Substitutions in a minibinder against ATP synthase subunit delta

This site poses a problem of mixed chemistry: nonpolar side chains on the target's helices lie close to lysines, amides and other polar groups, and a binder has to accommodate both kinds of surface. The target is ATP synthase subunit delta from Bacillota, possibly a single domain of it, and the binder is a 64-residue miniprotein with two helices joined by a loop.

Target sequence: MMDMMPYAQALFELGTESQKDDVYLEQLKACSNVWVSNQKLVAVLKHPKIKREQKEQILSTCFEKDVDPIVFRFLRVLNQHDLCAYIPEIYEAYKKCYDKYHHIEMVEVYSAAALDPKQVEDLKKVLSERLHKTVELDVKVDPKLIAGLKVQTADFVLDNTVLARANEMKEQIKKS

Starting binder sequence: MSRRQRRELREFGRELEFFLELVPEIVSAFPGPLSPEDIERRRRNVKRFLMQIYRDFEEELERQ

Co-folded model of the target and the binder:
Amino acid sequence: MMDMMPYAQALFELGTESQKDDVYLEQLKACSNVWVSNQKLVAVLKHPKIKREQKEQILSTCFEKDVDPIVFRFLRVLNQHDLCAYIPEIYEAYKKCYDKYHHIEMVEVYSAAALDPKQVEDLKKVLSERLHKTVELDVKVDPKLIAGLKVQTADFVLDNTVLARANEMKEQIKKS
Amino acid sequence: MSRRQRRELREFGRELEFFLELVPEIVSAFPGPLSPEDIERRRRNVKRFLMQIYRDFEEELERQ
């Protein structure tokens, strides 16, 4: 399995040197969304009957005027190594570099019902204090959670949902 | 060209056509103003490249 982190880190370092790491993040995110949503583009970029210079012409026509010159040169390098299909993985690796550098922790929050903005801000504050990092929340509504919140990070899971408590009680009954 | 080669060429052409249909969505994914004229110009340029790619493959099959 090829590791895409070296490619992502190289671009991220160029980004911090030029103070464009935000711009590269945004542009890689857009590329990743396009790749994930358009499998026929990926099929063309991987196609053995299409020459690398032809693939580069397609990339140039589609993207060159809409991305930073360094991002486009990065795409060209990936094309030369037959790695363009890995743009989604490269974006994820780049985001890890970005979040680490800016001390950002992405926290997944599963809630039975939608959270209002004050609830989101209060939760951010509590988690930021606990993790000693800036926290950004990815809030998802899961109707199967009857009540409560499930908070998941890379380091821990906190699950104080009614569904989790009901399952714990059922397991205690079965063991008795 | 053999029947197998004709089928392979048609399948390749269909793949290129499906990709061409996606170009407007692809080029519109980035921030910034793109006029409908710019989008269509890019689509036409991509179509021209795909037609040449198709012809190159057709010629390769005919040489076999």

All structures and effects on binding described here are computed, not measured. Each trial is compared with the parent sequence, meaning the best design up to that point.

1. What follows from L22E, in the binder's first helix, where leucine rests against target Lys40? Predicted affinity increases greatly, and the substitution is kept. Glu22 lies against target Asn38 and Lys40 and hydrogen-bonds to the backbone of Lys40 and Leu41. This spot probably suits a polar side chain, which can form hydrogen bonds that leucine cannot.

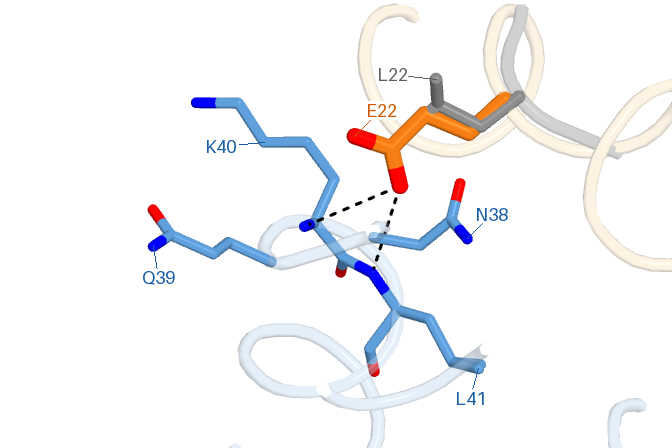
L22E beside target Asn38, Gln39, Lys40 and Leu41, with the old side chain gray, the new one orange and target residues blue. The close-ups each come from a single predicted structure, whose polar contacts are dashed; the text goes by what most predictions agree on, which may be fewer bonds.

2. Binder Phe30, in the loop, touches target Ala30, Cys31, Phe63, Asp66 and Val67. What does F30V do? It brings a large decrease in predicted affinity, so Phe30 stays. The variant cannot be placed reliably on the target, but a short, branched valine plausibly fails to span the surface that a ring covers.

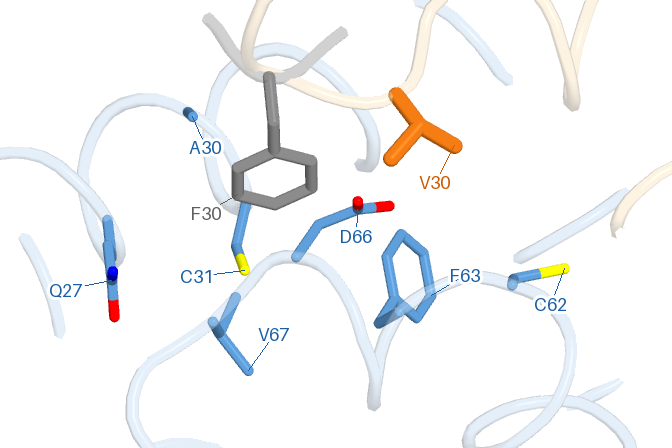
F30V laid onto the parent's pose, near target Ala30, Cys31, Phe63, Asp66 and Val67.

3. How does the design fare with I26R, which replaces a first-helix isoleucine nestled among target Val34, Asn38, Leu41, Cys62 and Phe63? Predicted affinity decreases sharply, and the parent sequence stands. No dependable bound structure emerges. The likely difficulty is fitting a long, charged side chain into a mostly nonpolar pocket.

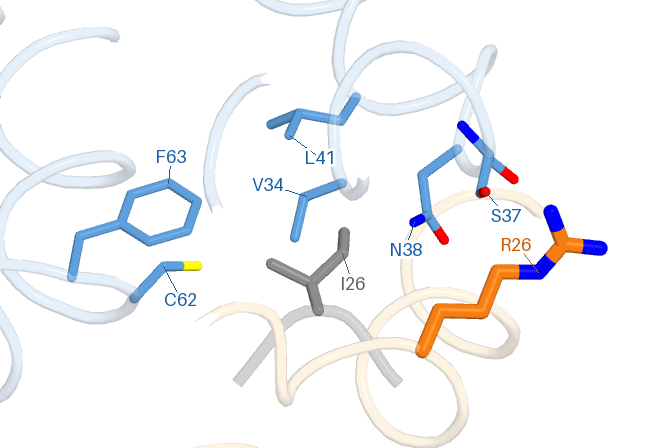
I26R laid onto the parent's pose, among target Val34, Asn38, Leu41, Cys62 and Phe63.

4. Phe18 of the binder's first helix leans on target Lys40. What is the effect of F18E? Predicted affinity increases, and Glu18 joins the parent sequence. It still touches Lys40 and now forms a salt bridge with it, while binder Glu22 gains a hydrogen bond to the backbone of target Gln39. An opposite charge appears to partner this lysine better than an aromatic ring does.

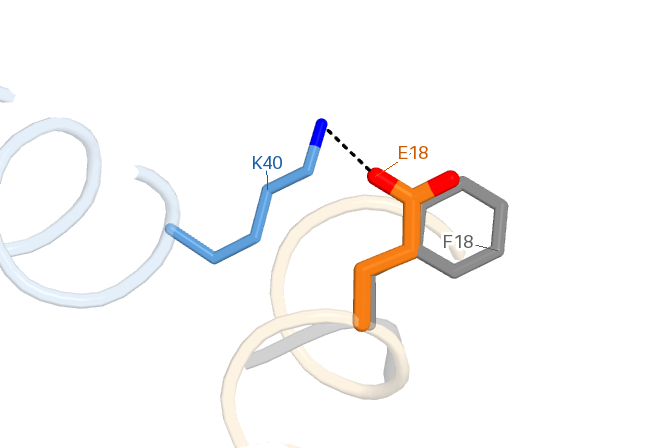
F18E next to target Lys40.

5. What happens with E15L, given that this first-helix glutamate hydrogen-bonds to target His47? The result is an increase in predicted affinity, and the substitution is carried forward. Leu15 contacts target Lys40, Val44 and His47, and elsewhere binder Glu60 gains a salt bridge to target Lys49. Covering nonpolar surface is probably worth more here than the lost hydrogen bond.

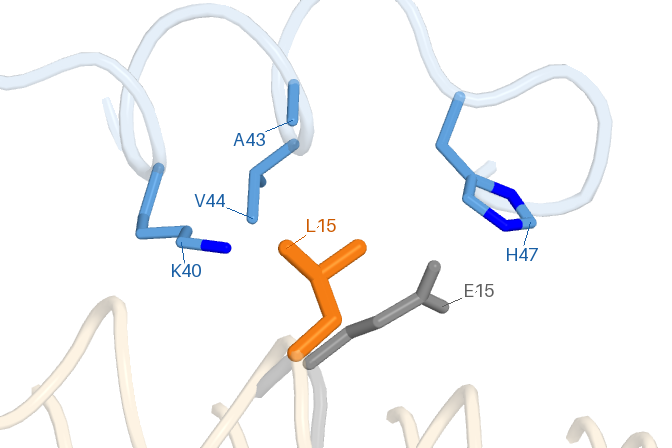
E15L with target Lys40, Ala43, Val44 and His47.

6. In the binder, loop residue Phe30 covers target Ala30, Cys31, Phe63, Asp66 and Val67, while on the second helix Asn45 grazes target Thr61 and Phe49 meets target Gln54, Gln57 and Ile58. What do F30H, N45A and F49I do together? Predicted affinity increases, and all three are kept. His30 retains the old ring's neighbors except Cys31, and also touches target Gln27 and hydrogen-bonds to its backbone. Ala45 still only grazes Thr61, and Ile49 rests on Gln57 and Ile58. Other gains include binder Ala29 against target Val34. A ring that can hydrogen-bond may help, but no single substitution can take the credit.

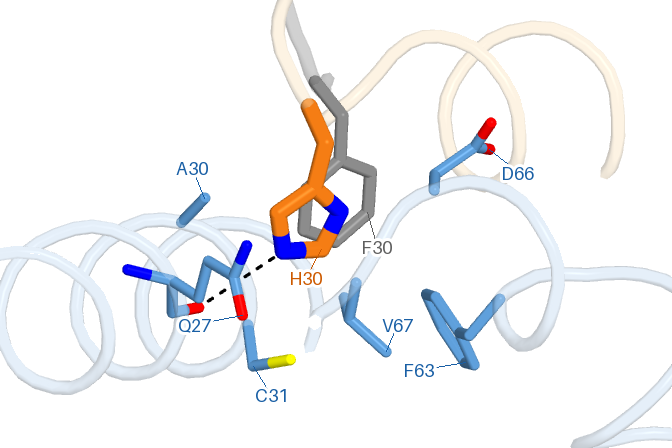
F30H with target Gln27, Ala30, Cys31, Phe63, Asp66 and Val67.

7. Binder Ile26 occupies the pocket formed by target Val34, Asn38, Leu41, Cys62 and Phe63. What comes of I26K? Predicted affinity decreases greatly, so isoleucine remains. Lys26 merely brushes Val34 and Asn38. Binder Val27 picks up contacts in the pocket, and binder Glu22 loses its hold on target Asn38 and Lys40, suggesting that the helix shifts to avoid burying the charge.

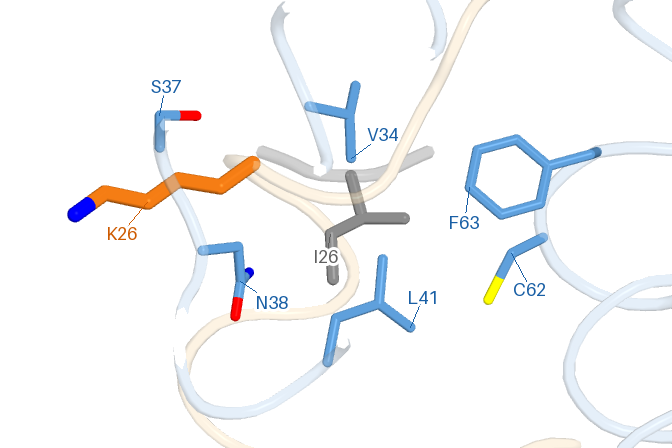
I26K with target Val34, Asn38, Leu41, Cys62 and Phe63.

8. What does F19D do in the first helix, where the binder's phenylalanine sits against target Lys40, Leu41, Val44 and Ile58? A steep decrease in predicted affinity follows, and the variant is set aside. Its placement on the target is uncertain. Aspartate presumably removes much of the nonpolar contact and puts a charge against hydrocarbon side chains.

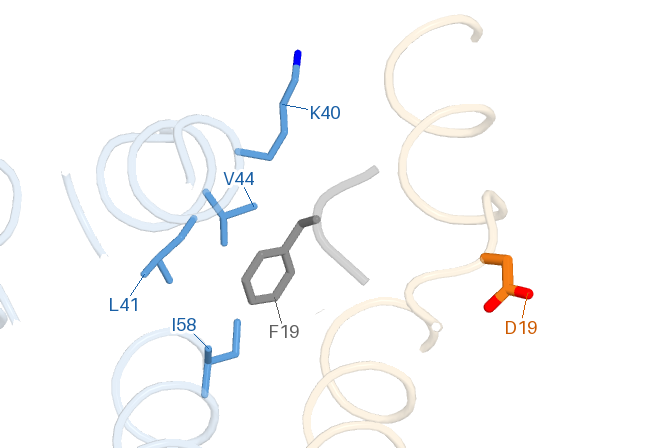
F19D laid onto the parent's pose, facing target Lys40, Leu41, Val44 and Ile58.

9. Binder Phe12 touches target His47 and Ile50, its first-helix neighbor Leu15 touches target Lys40, Ala43 and Val44, and binder Ile49 touches target Gln57 and Ile58. How does the combination F12Q, L15M and I49N fare? Predicted affinity decreases greatly, and none is retained. There is no trustworthy model of this complex. Making positions 12 and 49 polar may erode the hydrophobic face, though the trial cannot separate the three effects.

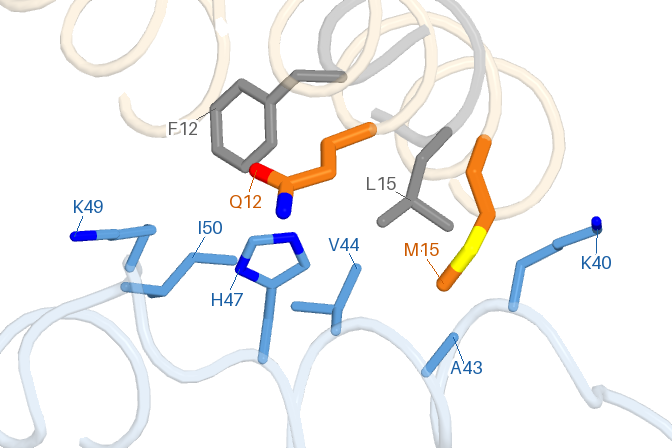
L15M and F12Q laid onto the parent's pose, near target Lys40, Ala43, Val44, His47 and Ile50.

10. Leu50, on the binder's second helix, only just reaches target Ile58. What results from L50I? Predicted affinity is about the same, and the parent sequence keeps leucine. Ile50 makes no consistent contact with the target, so there is probably little at stake in this conservative exchange.

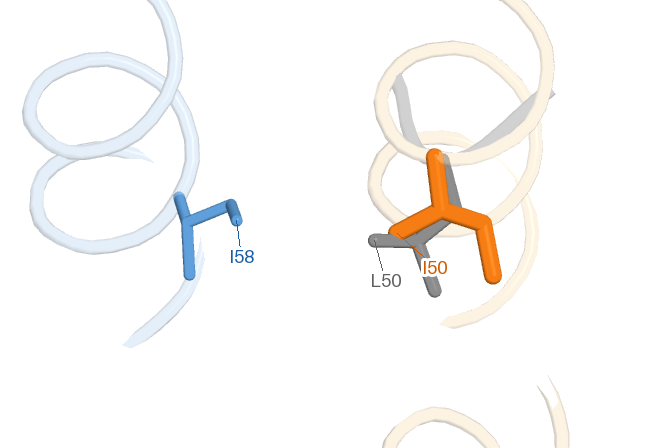
L50I near target Ile58.

11. What is the effect of E60D, where the second-helix glutamate lies against target Lys49 and forms a salt bridge with it? Predicted affinity hardly moves, and Glu60 stays. The shorter Asp60 has no lasting contact with the target. The salt bridge seems to contribute little, as is common for ion pairs that compete with water.

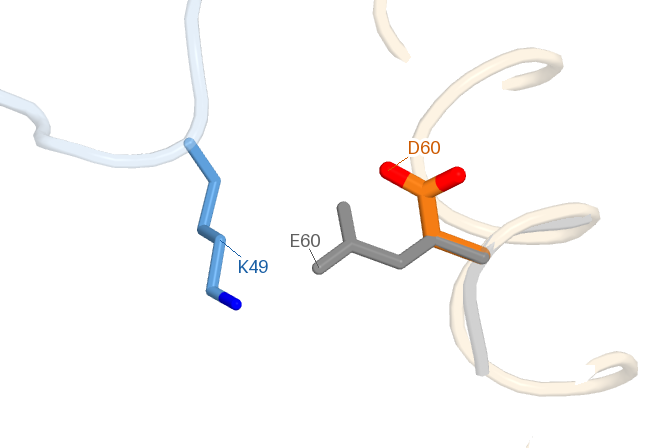
E60D near target Lys49.

12. Binder Glu25, in the first helix, skims target Ser37 and Asn38. How does E25Q turn out? It leaves predicted affinity essentially unchanged and is not adopted. Gln25 touches Asn38 and hydrogen-bonds to it, but that bond may only replace ones that both amides would otherwise make with water.

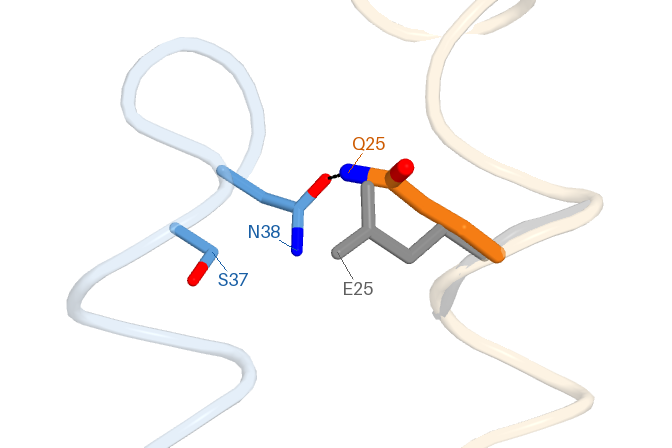
E25Q beside target Ser37 and Asn38.

13. Arg42, on the binder's second helix, hydrogen-bonds to the backbone of target Cys62 and forms a salt bridge with target Asp66. What follows from R42M? Predicted affinity decreases, so arginine is retained. Met42 makes only glancing contact with target Thr61, while binder Ala29 and His30 lose target Val34 and Gln27, respectively. Arginine's polar interactions probably also help to seat the loop.

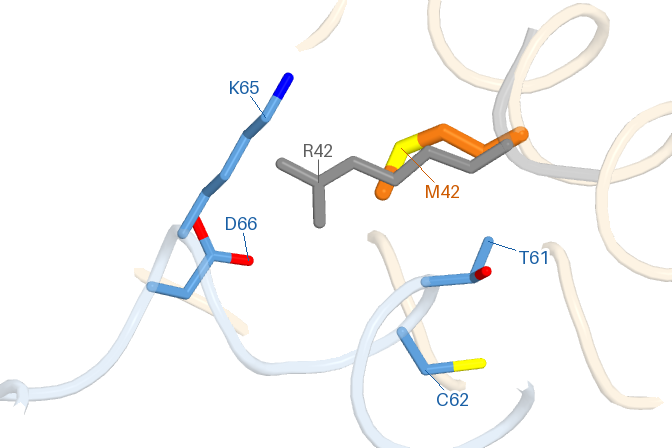
R42M with target Thr61, Cys62, Lys65 and Asp66.

14. What does E22R do, when binder Glu22 touches target Asn38 and Lys40 and hydrogen-bonds to the backbone of Lys40 and Leu41? Predicted affinity stays roughly level, and the parent sequence is unchanged. Arg22 hydrogen-bonds to Asn38 instead. Taken with trial 1, this suggests that hydrogen bonding matters more here than the sign of the charge.

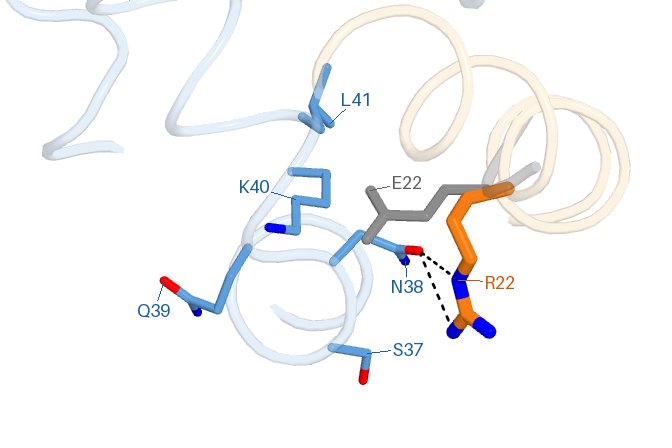
E22R with target Ser37, Asn38, Gln39, Lys40 and Leu41.

15. Binder Ile53, in the second helix, rests on target Ile50 and Gln54. What happens with I53Y? There is a large decrease in predicted affinity, and Ile53 stays. Tyr53 keeps both neighbors and adds target Lys49, but binder Asp56 loses its salt bridge to target Lys51, and binder Glu60 no longer lies against Lys49. The bulkier ring may crowd this end of the interface.

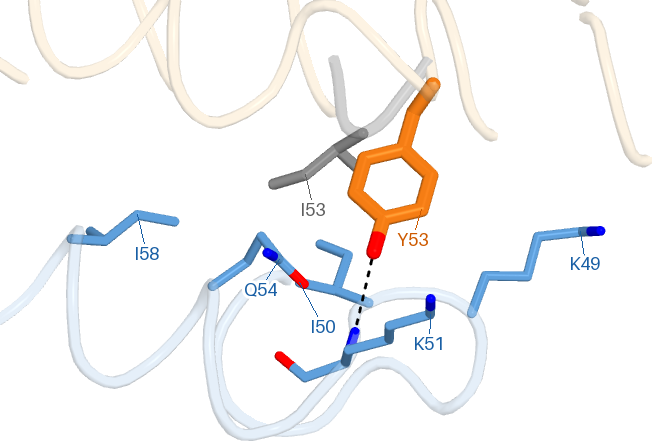
I53Y among target Lys49, Ile50, Lys51, Gln54 and Ile58.

16. How does the design respond to F19L, where the binder's ring contacts target Lys40, Leu41, Val44 and Ile58? Predicted affinity decreases sharply, so phenylalanine is kept. Leu19 touches the same residues except Ile58, and the binder's loop loses contacts with target Val34 and Gln27. Being nonpolar is apparently not enough, and the ring's size and reach seem to matter too.

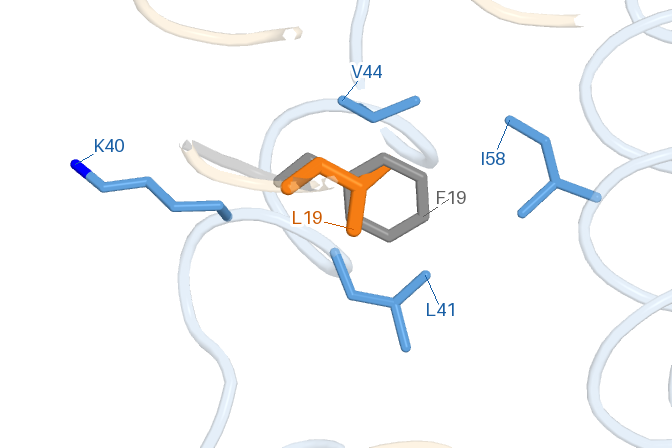
F19L facing target Lys40, Leu41, Val44 and Ile58.

17. Val27, near the end of the binder's first helix, touches target Cys62. What comes of V27F? Predicted affinity decreases, and valine remains. Phe27 still meets Cys62, and binder His30 gains hydrogen bonds to target Asp66 and the Cys62 backbone. However, binder Leu15, Ile26 and Ala29 lose target Lys40, Cys62 and Val34, respectively. The larger side chain probably displaces its neighbors at a net cost.

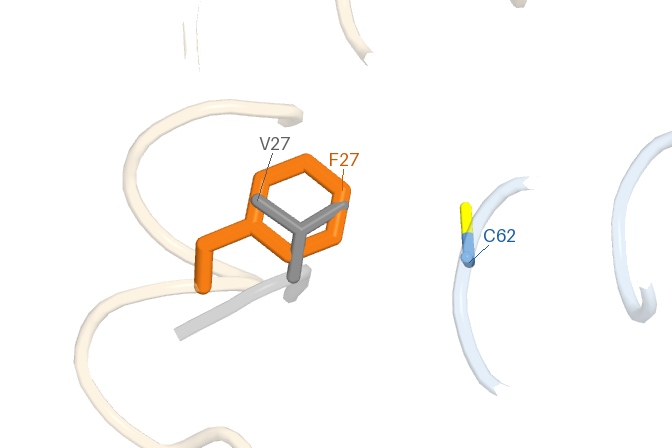
V27F beside target Cys62.

18. What results from L16M, at a first-helix leucine that lightly brushes target Val44 and Ile50? Predicted affinity shows no real change, and the substitution is not kept. Met16 brushes the same residues, suggesting a peripheral position where either nonpolar side chain will serve.

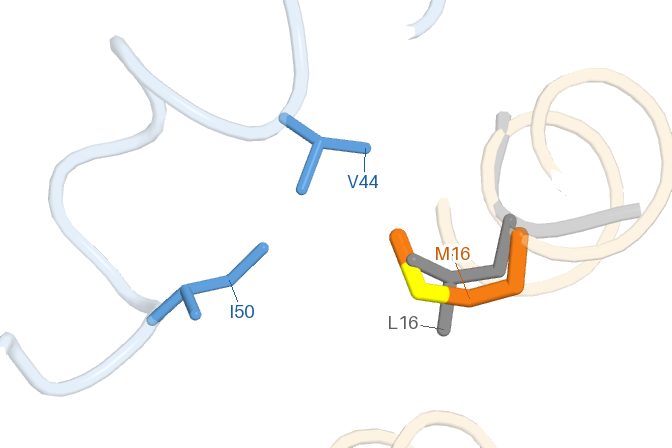
L16M near target Val44 and Ile50.

The best design overall is the one from trial 6. It carries E15L, F18E, L22E, F30H, N45A and F49I, and its predicted affinity is far above that of the start, with a confidently modelled interface.

Final binder sequence: MSRRQRRELREFGRLLEEFLEEVPEIVSAHPGPLSPEDIERRRRAVKRILMQIYRDFEEELERQ

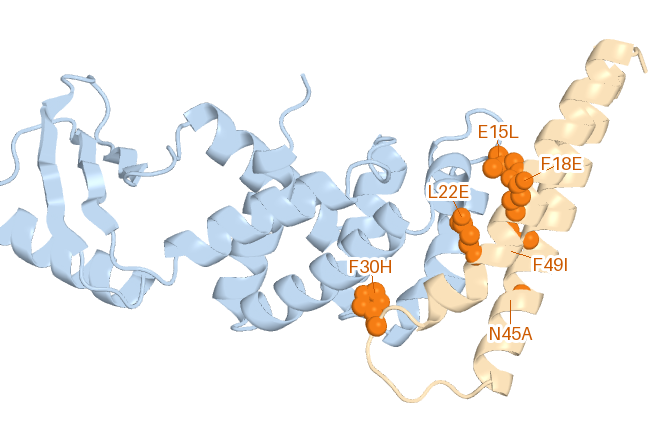
The whole final complex, with the target pale blue, the binder pale orange and side chains that differ from the start as orange spheres.

The predictions favor a binder with a closely fitted nonpolar core. Binder Phe19 reaches from target Leu41 and Val44 to Ile58, and binder Ile26 fills the pocket around target Val34 and Phe63. Leucine is preferred to glutamate at binder position 15, and compact side chains to aromatic ones at 27 and 53. Position 30 does well with a ring, either phenylalanine or histidine. Binder Phe12 and Ile49 extend the nonpolar face, though their individual contributions are untested.

Around this core, the predictions favor particular polar residues on the binder: glutamate at 18 for target Lys40, a hydrogen-bonding side chain at 22, and arginine at 42 for target Cys62 and Asp66. Conservative changes at binder positions 16, 25, 50 and 60 make little predicted difference. The changes to avoid are a positive charge at 26, a smaller or charged residue at 19, valine at 30, loss of the polar group at 42, and added bulk at 27 or 53.